The starting design is a 72-residue minibinder of two helices joined by a short loop, modelled against a DUF4442 domain-containing protein from a Bdellovibrionales bacterium. Nothing here is measured: the structures are predicted, and each outcome rests on a computed score for the interface.

Target sequence: MPFDPVSQTKHLSPKLRLPVLNTLLTIGIPFNKGLGLRLYEFTEKKVVVKSLPKRRRRNHVGGAHACALALLGEYPAGLLVAQQFPFSDYRIIIGELKVEYEKQGRGILFSEVEAPASWPDFDEQSDDLWIPLKTTIYNEKREIVARVETRWQIKPWSKVRKKPS

Starting binder sequence: SIEELVERGVRALERDFDSKMRMVDARVREIGRELGLSDAEVERVIAHFKRAFDEALASEIRELRELGEELS

The binder's first helix lies along a largely hydrophobic target helix. Binder K20 and M23 rest on target I27, R27 hydrogen-bonds to target T23, and I31 covers target L16, P19 and V20. Around the turn, L35 and L37 meet target L16, with L35 also touching target K15.

On the second helix, V45 contacts target L12, and H48 hydrogen-bonds to target Q8. F49 sits among target F3, Q8, T9, L12, V20 and L24, while A52 and F53 lean on target F3. S59 hydrogen-bonds to the backbone of target M1. Each round edits the best design so far, the incumbent.

Problem 1. What does R27->N/F49->Y, one edit in each helix, do?

Solution. The variant is predicted to bind far worse, and it cannot be placed reliably on the target. Asparagine may be too short to reach target T23, and tyrosine may force a hydroxyl into F49's mostly nonpolar surroundings. Either edit could be responsible.

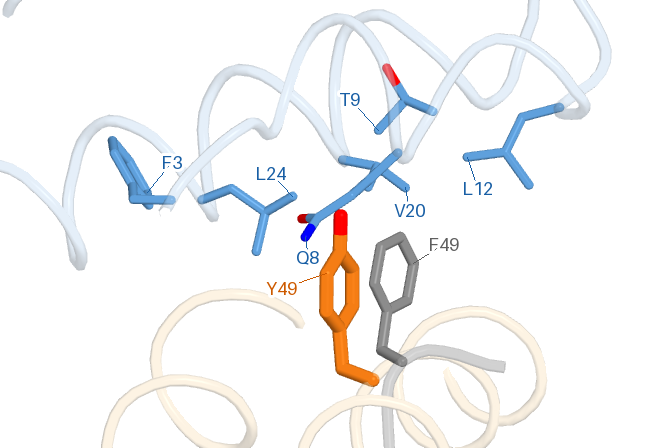
F49->Y beside target F3, Q8, T9, L12, V20 and L24, with the old side chain gray, the new one orange and target residues blue. Only one of the repeated predictions is pictured each time, with dashes for its possible hydrogen bonds; the text follows the consensus of the predictions, so the two can differ.

Problem 2. How does K20->I, in the first helix, fare?

Solution. It is far inferior by the score. K20 lies against target I27, but with isoleucine no dependable binding arrangement emerges. A long, flexible side chain may fit where a short, branched one does not, though that contact hardly explains so large a loss.

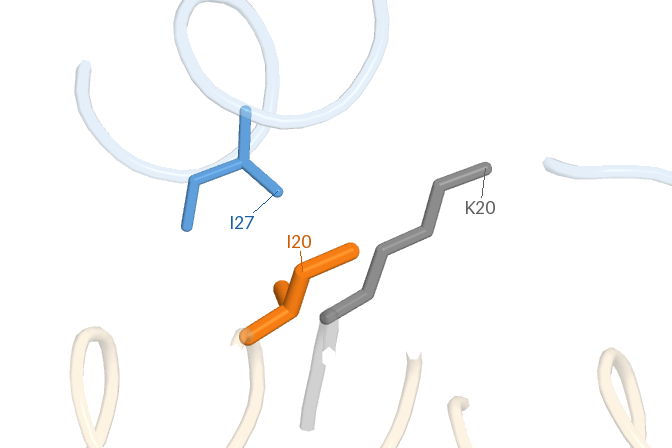
K20->I beside target I27.

Problem 3. What follows from trimming the loop side chain with L37->A?

Solution. The edit is predicted to be advantageous and is carried forward. Alanine still touches target L16. Binder V28 now meets target V20, the L35 backbone hydrogen-bonds to target K15, and E41 hydrogen-bonds to target S13, while L35 leaves target L16 and F49 leaves target L12. The smaller residue probably lets the turn settle into a closer fit.

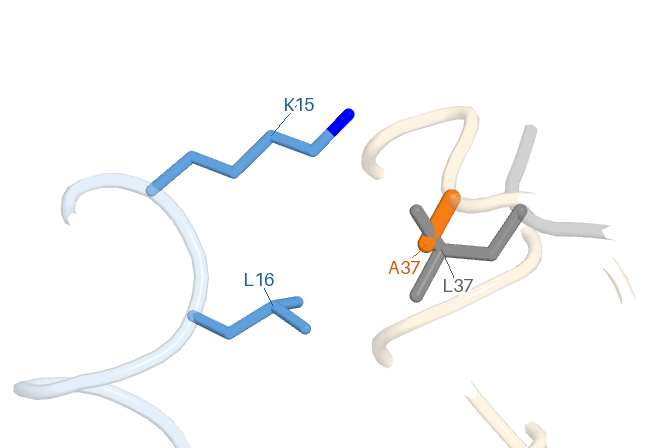
L37->A with target K15 and L16.

Problem 4. M23->R/L67->E puts a charge in each helix. What is the effect?

Solution. This design is superior by the score and becomes the incumbent. Arginine keeps methionine's contact with target I27, although it comes near the like charge of target K33. Position 67 makes no lasting target contact before or after. The contacts do not explain the gain or single out either edit.

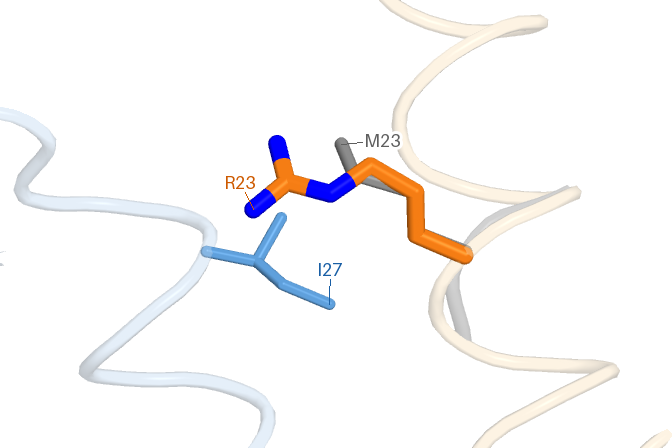
M23->R next to target I27.

Problem 5. Does the charge reversal E55->R in the second helix matter?

Solution. It is predicted to be tolerated, without gain, so the incumbent stays. Glutamate has no steady partner on the target, and arginine only grazes target Q8, while binder H48 loses contact with target H11. Position 55 seems too peripheral for its charge to count.

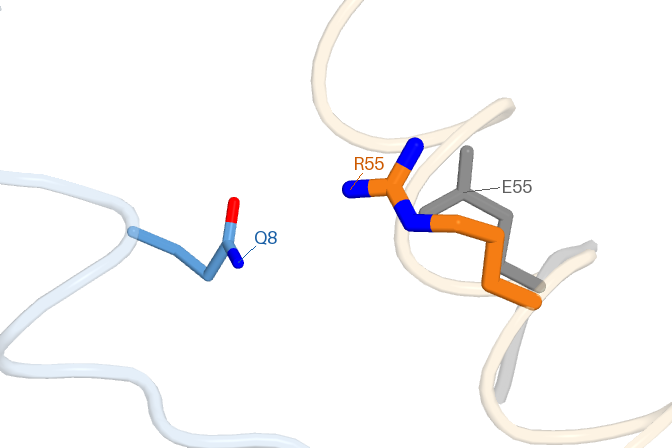
E55->R near target Q8.

Problem 6. How does H48->E/F49->L, at neighbouring positions in the second helix, compare?

Solution. It is predicted to bind better, and both edits are kept. Position 48 trades hydrogen bonds to target Q8 for bonding with target H11. Leucine retains only target L24 from phenylalanine's broad footprint, but binder V24 gains target I27, and E70 forms a salt bridge with target K163. Less bulk at 49 may let the helices seat better, though the edits are not tested apart.

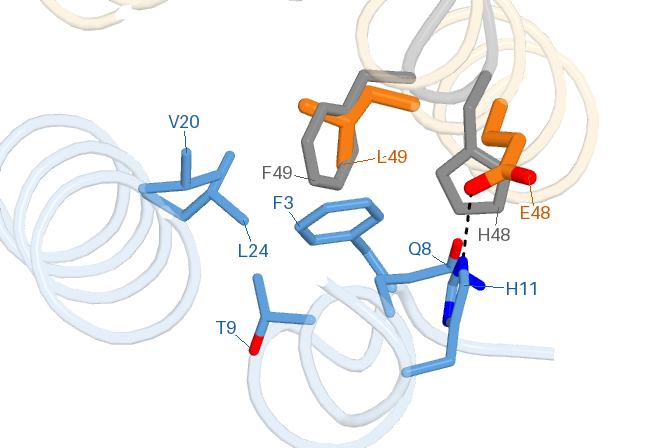
H48->E/F49->L among target F3, Q8, T9, H11, V20 and L24.

Problem 7. What happens when E48->K/E70->A removes two acids from the second helix?

Solution. The score is essentially level, and the incumbent remains. Lysine lies against target Q8 instead of bonding to target H11, and alanine gives up the bridge to target K163. Neither polar interaction appears essential.

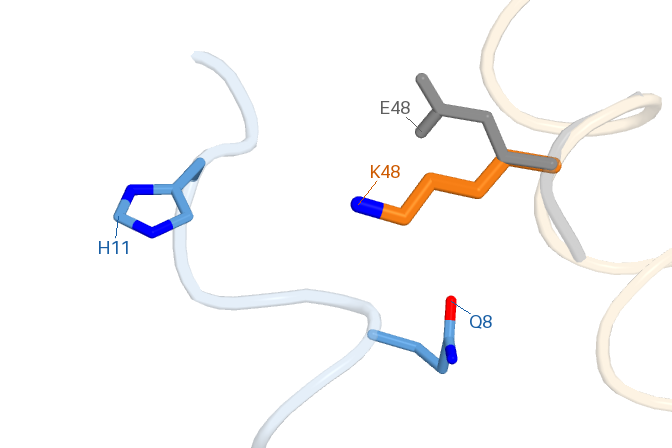
E48->K with target Q8 and H11.

Problem 8. What comes of E41->M/F53->W, both in the second helix?

Solution. The pair is predicted to be severely damaging, and the binder sits differently. Position 41 moves from target S13 and L16 to target I27 and K33, while position 53 moves from target F3 to target L16 and V20. Losing the hydrogen bond to target S13, making room for tryptophan, or both may undo the earlier fit.

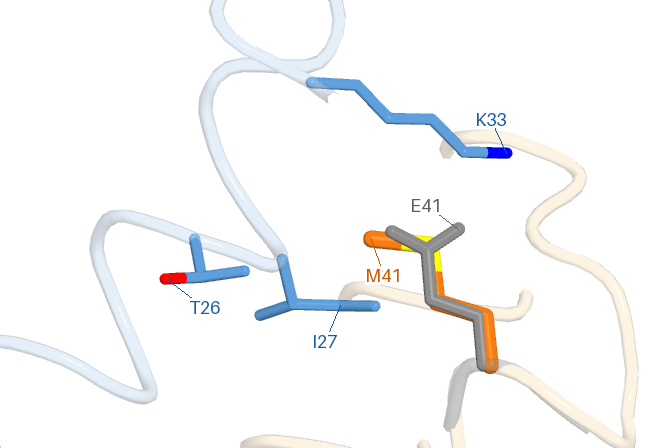
E41->M near target T26, I27 and K33, with the old binder laid onto the new pose.

Problem 9. How does V24->T/E66->L, with an edit in each helix, perform?

Solution. It is predicted to bind about as well and is not adopted. Threonine, similar to valine in shape but polar, only brushes target L24 and I27, where valine sits firmly. Position 66 stays uninvolved. Binder F53 picks up target L24, perhaps offsetting the loss of L35's packing on target K15 and E70's salt bridge.

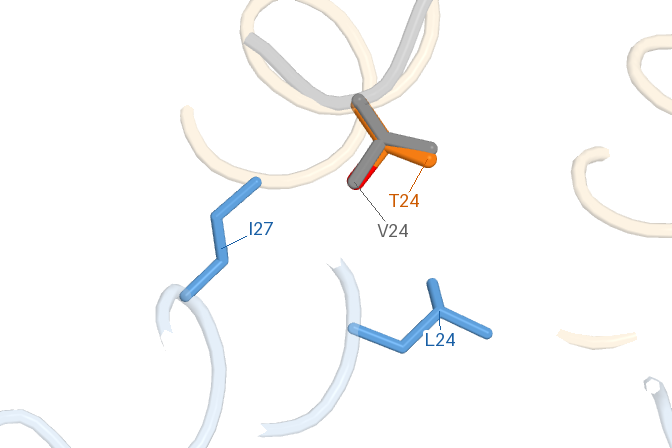
V24->T facing target L24 and I27.

Problem 10. R23->M/E48->H restores two starting residues. What results?

Solution. The round is a tie by the score, leaving the incumbent in place. Methionine contacts target I27 as arginine does, histidine bonds to target Q8 rather than H11, and E70's bridge disappears. This hints that L67->E and F49->L matter more than their earlier partners, although the two reversions could offset each other.

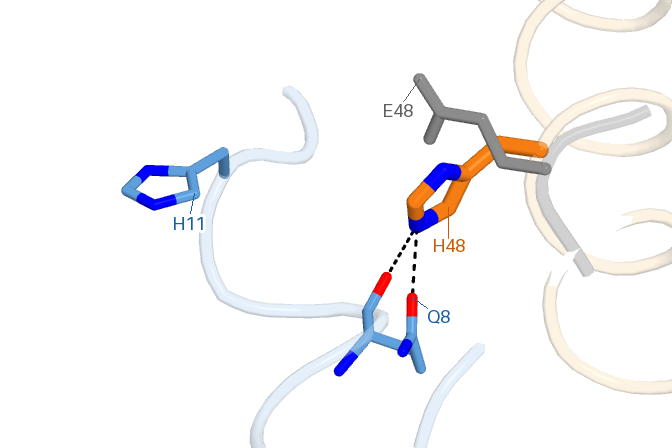
E48->H with target Q8 and H11.

Problem 11. What does L35->D/L49->V do, at the end of the first helix and within the second?

Solution. Predicted binding is far worse, with no trustworthy placement of the binder. L35 packs against target K15, and L49 against target L24. Aspartate might seem a natural partner for lysine, but it removes nonpolar surface, while valine shortens the reach at 49. Either loss could explain the result.

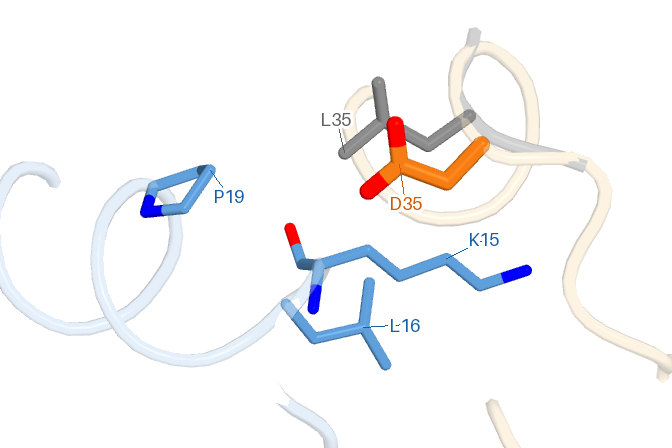
L35->D near target K15, L16 and P19, with the variant laid onto the earlier design's pose.

Problem 12. What is the effect of E66->A, late in the second helix?

Solution. The edit is predicted to be tolerated but brings no benefit, so it is left out. Neither side chain holds a contact with the target, which fits the level result with leucine here.

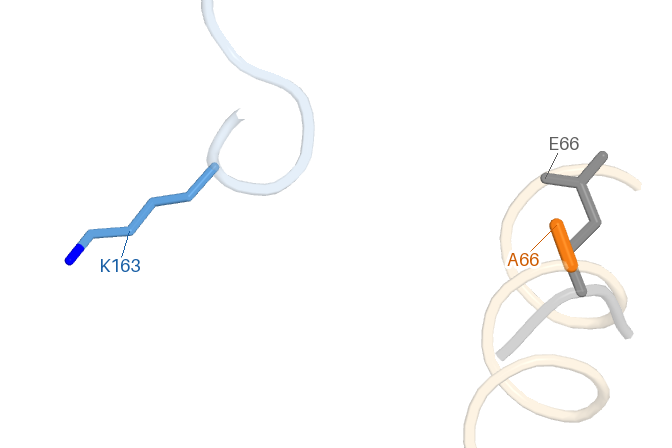
E66->A shown with target K163.

Problem 13. How does reversing a second-helix charge with E63->R turn out?

Solution. Predicted binding is about the same, and E63 stays. Glutamate packs against target R161 and forms a salt bridge with it, whereas arginine scarcely reaches it. The bridge seems to contribute little, as is common for ion pairs exposed to water.

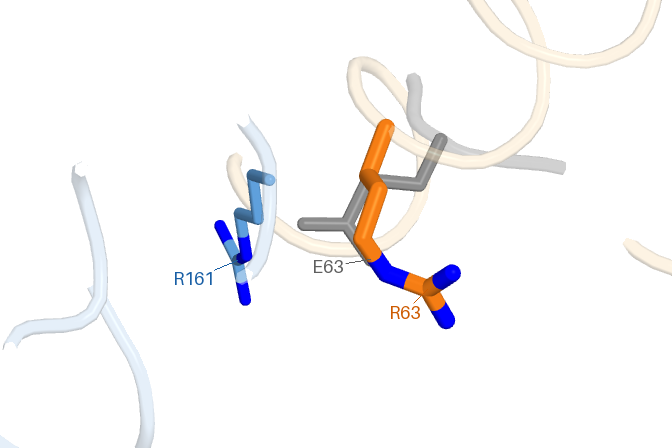
E63->R opposite target R161.

Problem 14. What about E70->M, near the binder's C-terminus?

Solution. By the score it is neither superior nor inferior, and the incumbent holds. Methionine rests against target K163 in place of the salt bridge, suggesting that this position does not need a charge.

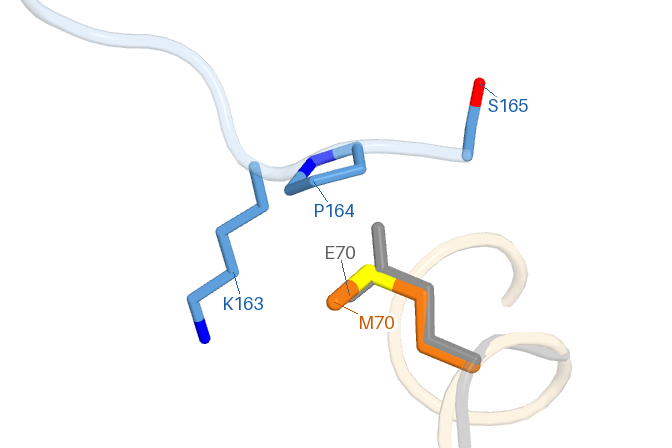
E70->M by target K163, P164 and S165.

Problem 15. How does I31->W/E48->Q, spanning both helices, compare?

Solution. It is inferior by the score. Tryptophan keeps target P19 and hydrogen-bonds to target T23 but loses target V20, while binder L35 gains target P19. Glutamine bonds to target Q8 instead of H11. Since other rounds tolerate changes at 48, the lost aliphatic fit at 31 is the likelier cause, though it is not isolated.

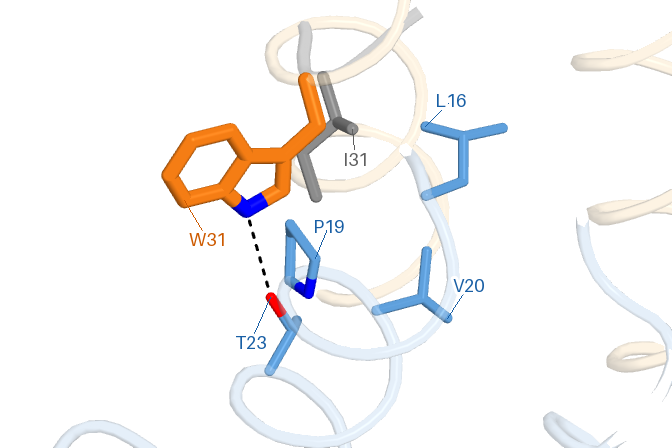
I31->W over target L16, P19, V20 and T23.

Problem 16. Does shortening an acid with E70->D change anything?

Solution. The variant is predicted to bind about equally and is set aside. Aspartate keeps the charge but no longer holds target K163, further evidence that this bridge is dispensable.

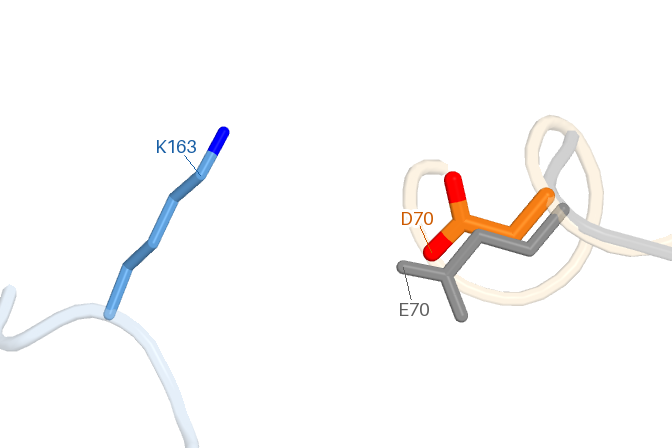
E70->D with target K163.

Problem 17. What follows from R23->N/A56->V, in the first and second helices?

Solution. The pair is predicted to be tolerated, and the incumbent is retained. The binder nevertheless sits differently: asparagine lets go of target I27, and position 56 moves from target F3 to target K15 and L16. A level result in another arrangement says little about how either residue suits the incumbent's.

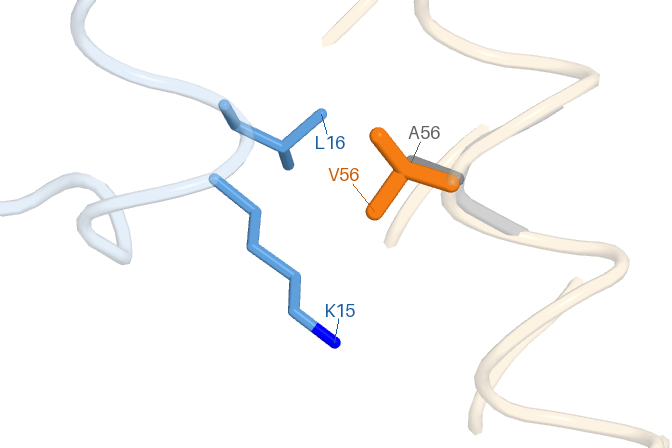
A56->V near target K15 and L16, with the old binder laid onto the new pose.

Problem 18. How does L49->M/A56->Y, along the second helix, fare?

Solution. It is predicted to bind worse. Methionine touches target Q8 as well as L24, and tyrosine touches target P2 as well as F3. However, binder V28 loses target V20, and the bridges to target R161 and K163 both break. The longer side chains may prop the binder away elsewhere, but their effects cannot be separated.

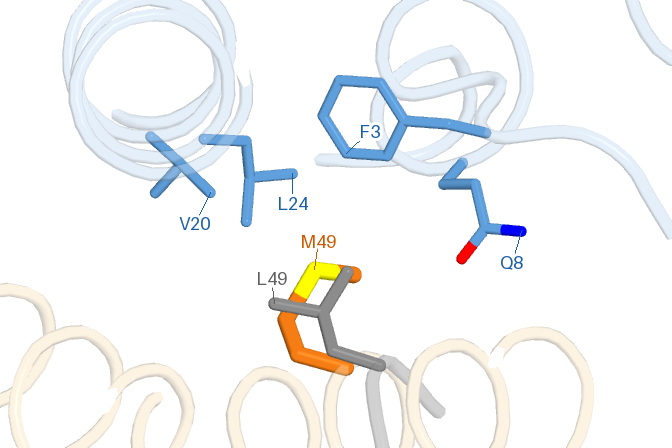
L49->M among target F3, Q8, V20 and L24.

The best design is the incumbent from round 6, carrying M23->R/L37->A/H48->E/F49->L/L67->E. It is predicted to bind far better than the start, with a confidently modelled interface.

Final binder sequence: SIEELVERGVRALERDFDSKMRRVDARVREIGRELGASDAEVERVIAELKRAFDEALASEIRELREEGEELS

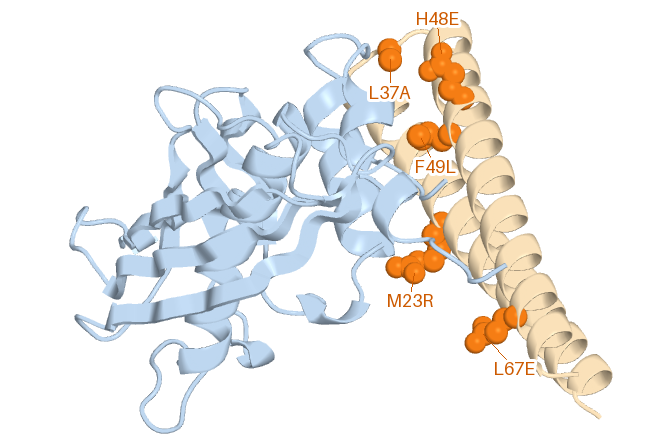
The final complex, with the target pale blue, the binder pale orange and side chains that differ from the start as orange spheres.

The predictions favor a binder that covers the target's hydrophobic stretch from L16 to I27 with modest aliphatic side chains, here V24, V28, I31 and L49, while A52, F53 and A56 cover target F3. The clearest single-edit lessons are alanine over leucine at binder position 37 and lysine over isoleucine at 20. Around the turn, the favored design keeps L35 against target K15, backbone hydrogen bonds from L35 and G36 to that lysine, and E41 bonded to target S13.

Binder position 48 accepts varied polar residues, and positions 55, 63, 66 and 70 seem permissive, with the outlying salt bridges adding little to predicted binding. On the evidence of paired edits only, the things to avoid are larger aromatics at 31, 49, 53 or 56, shorter side chains in place of R27, L35 or L49, and a nonpolar residue at 41.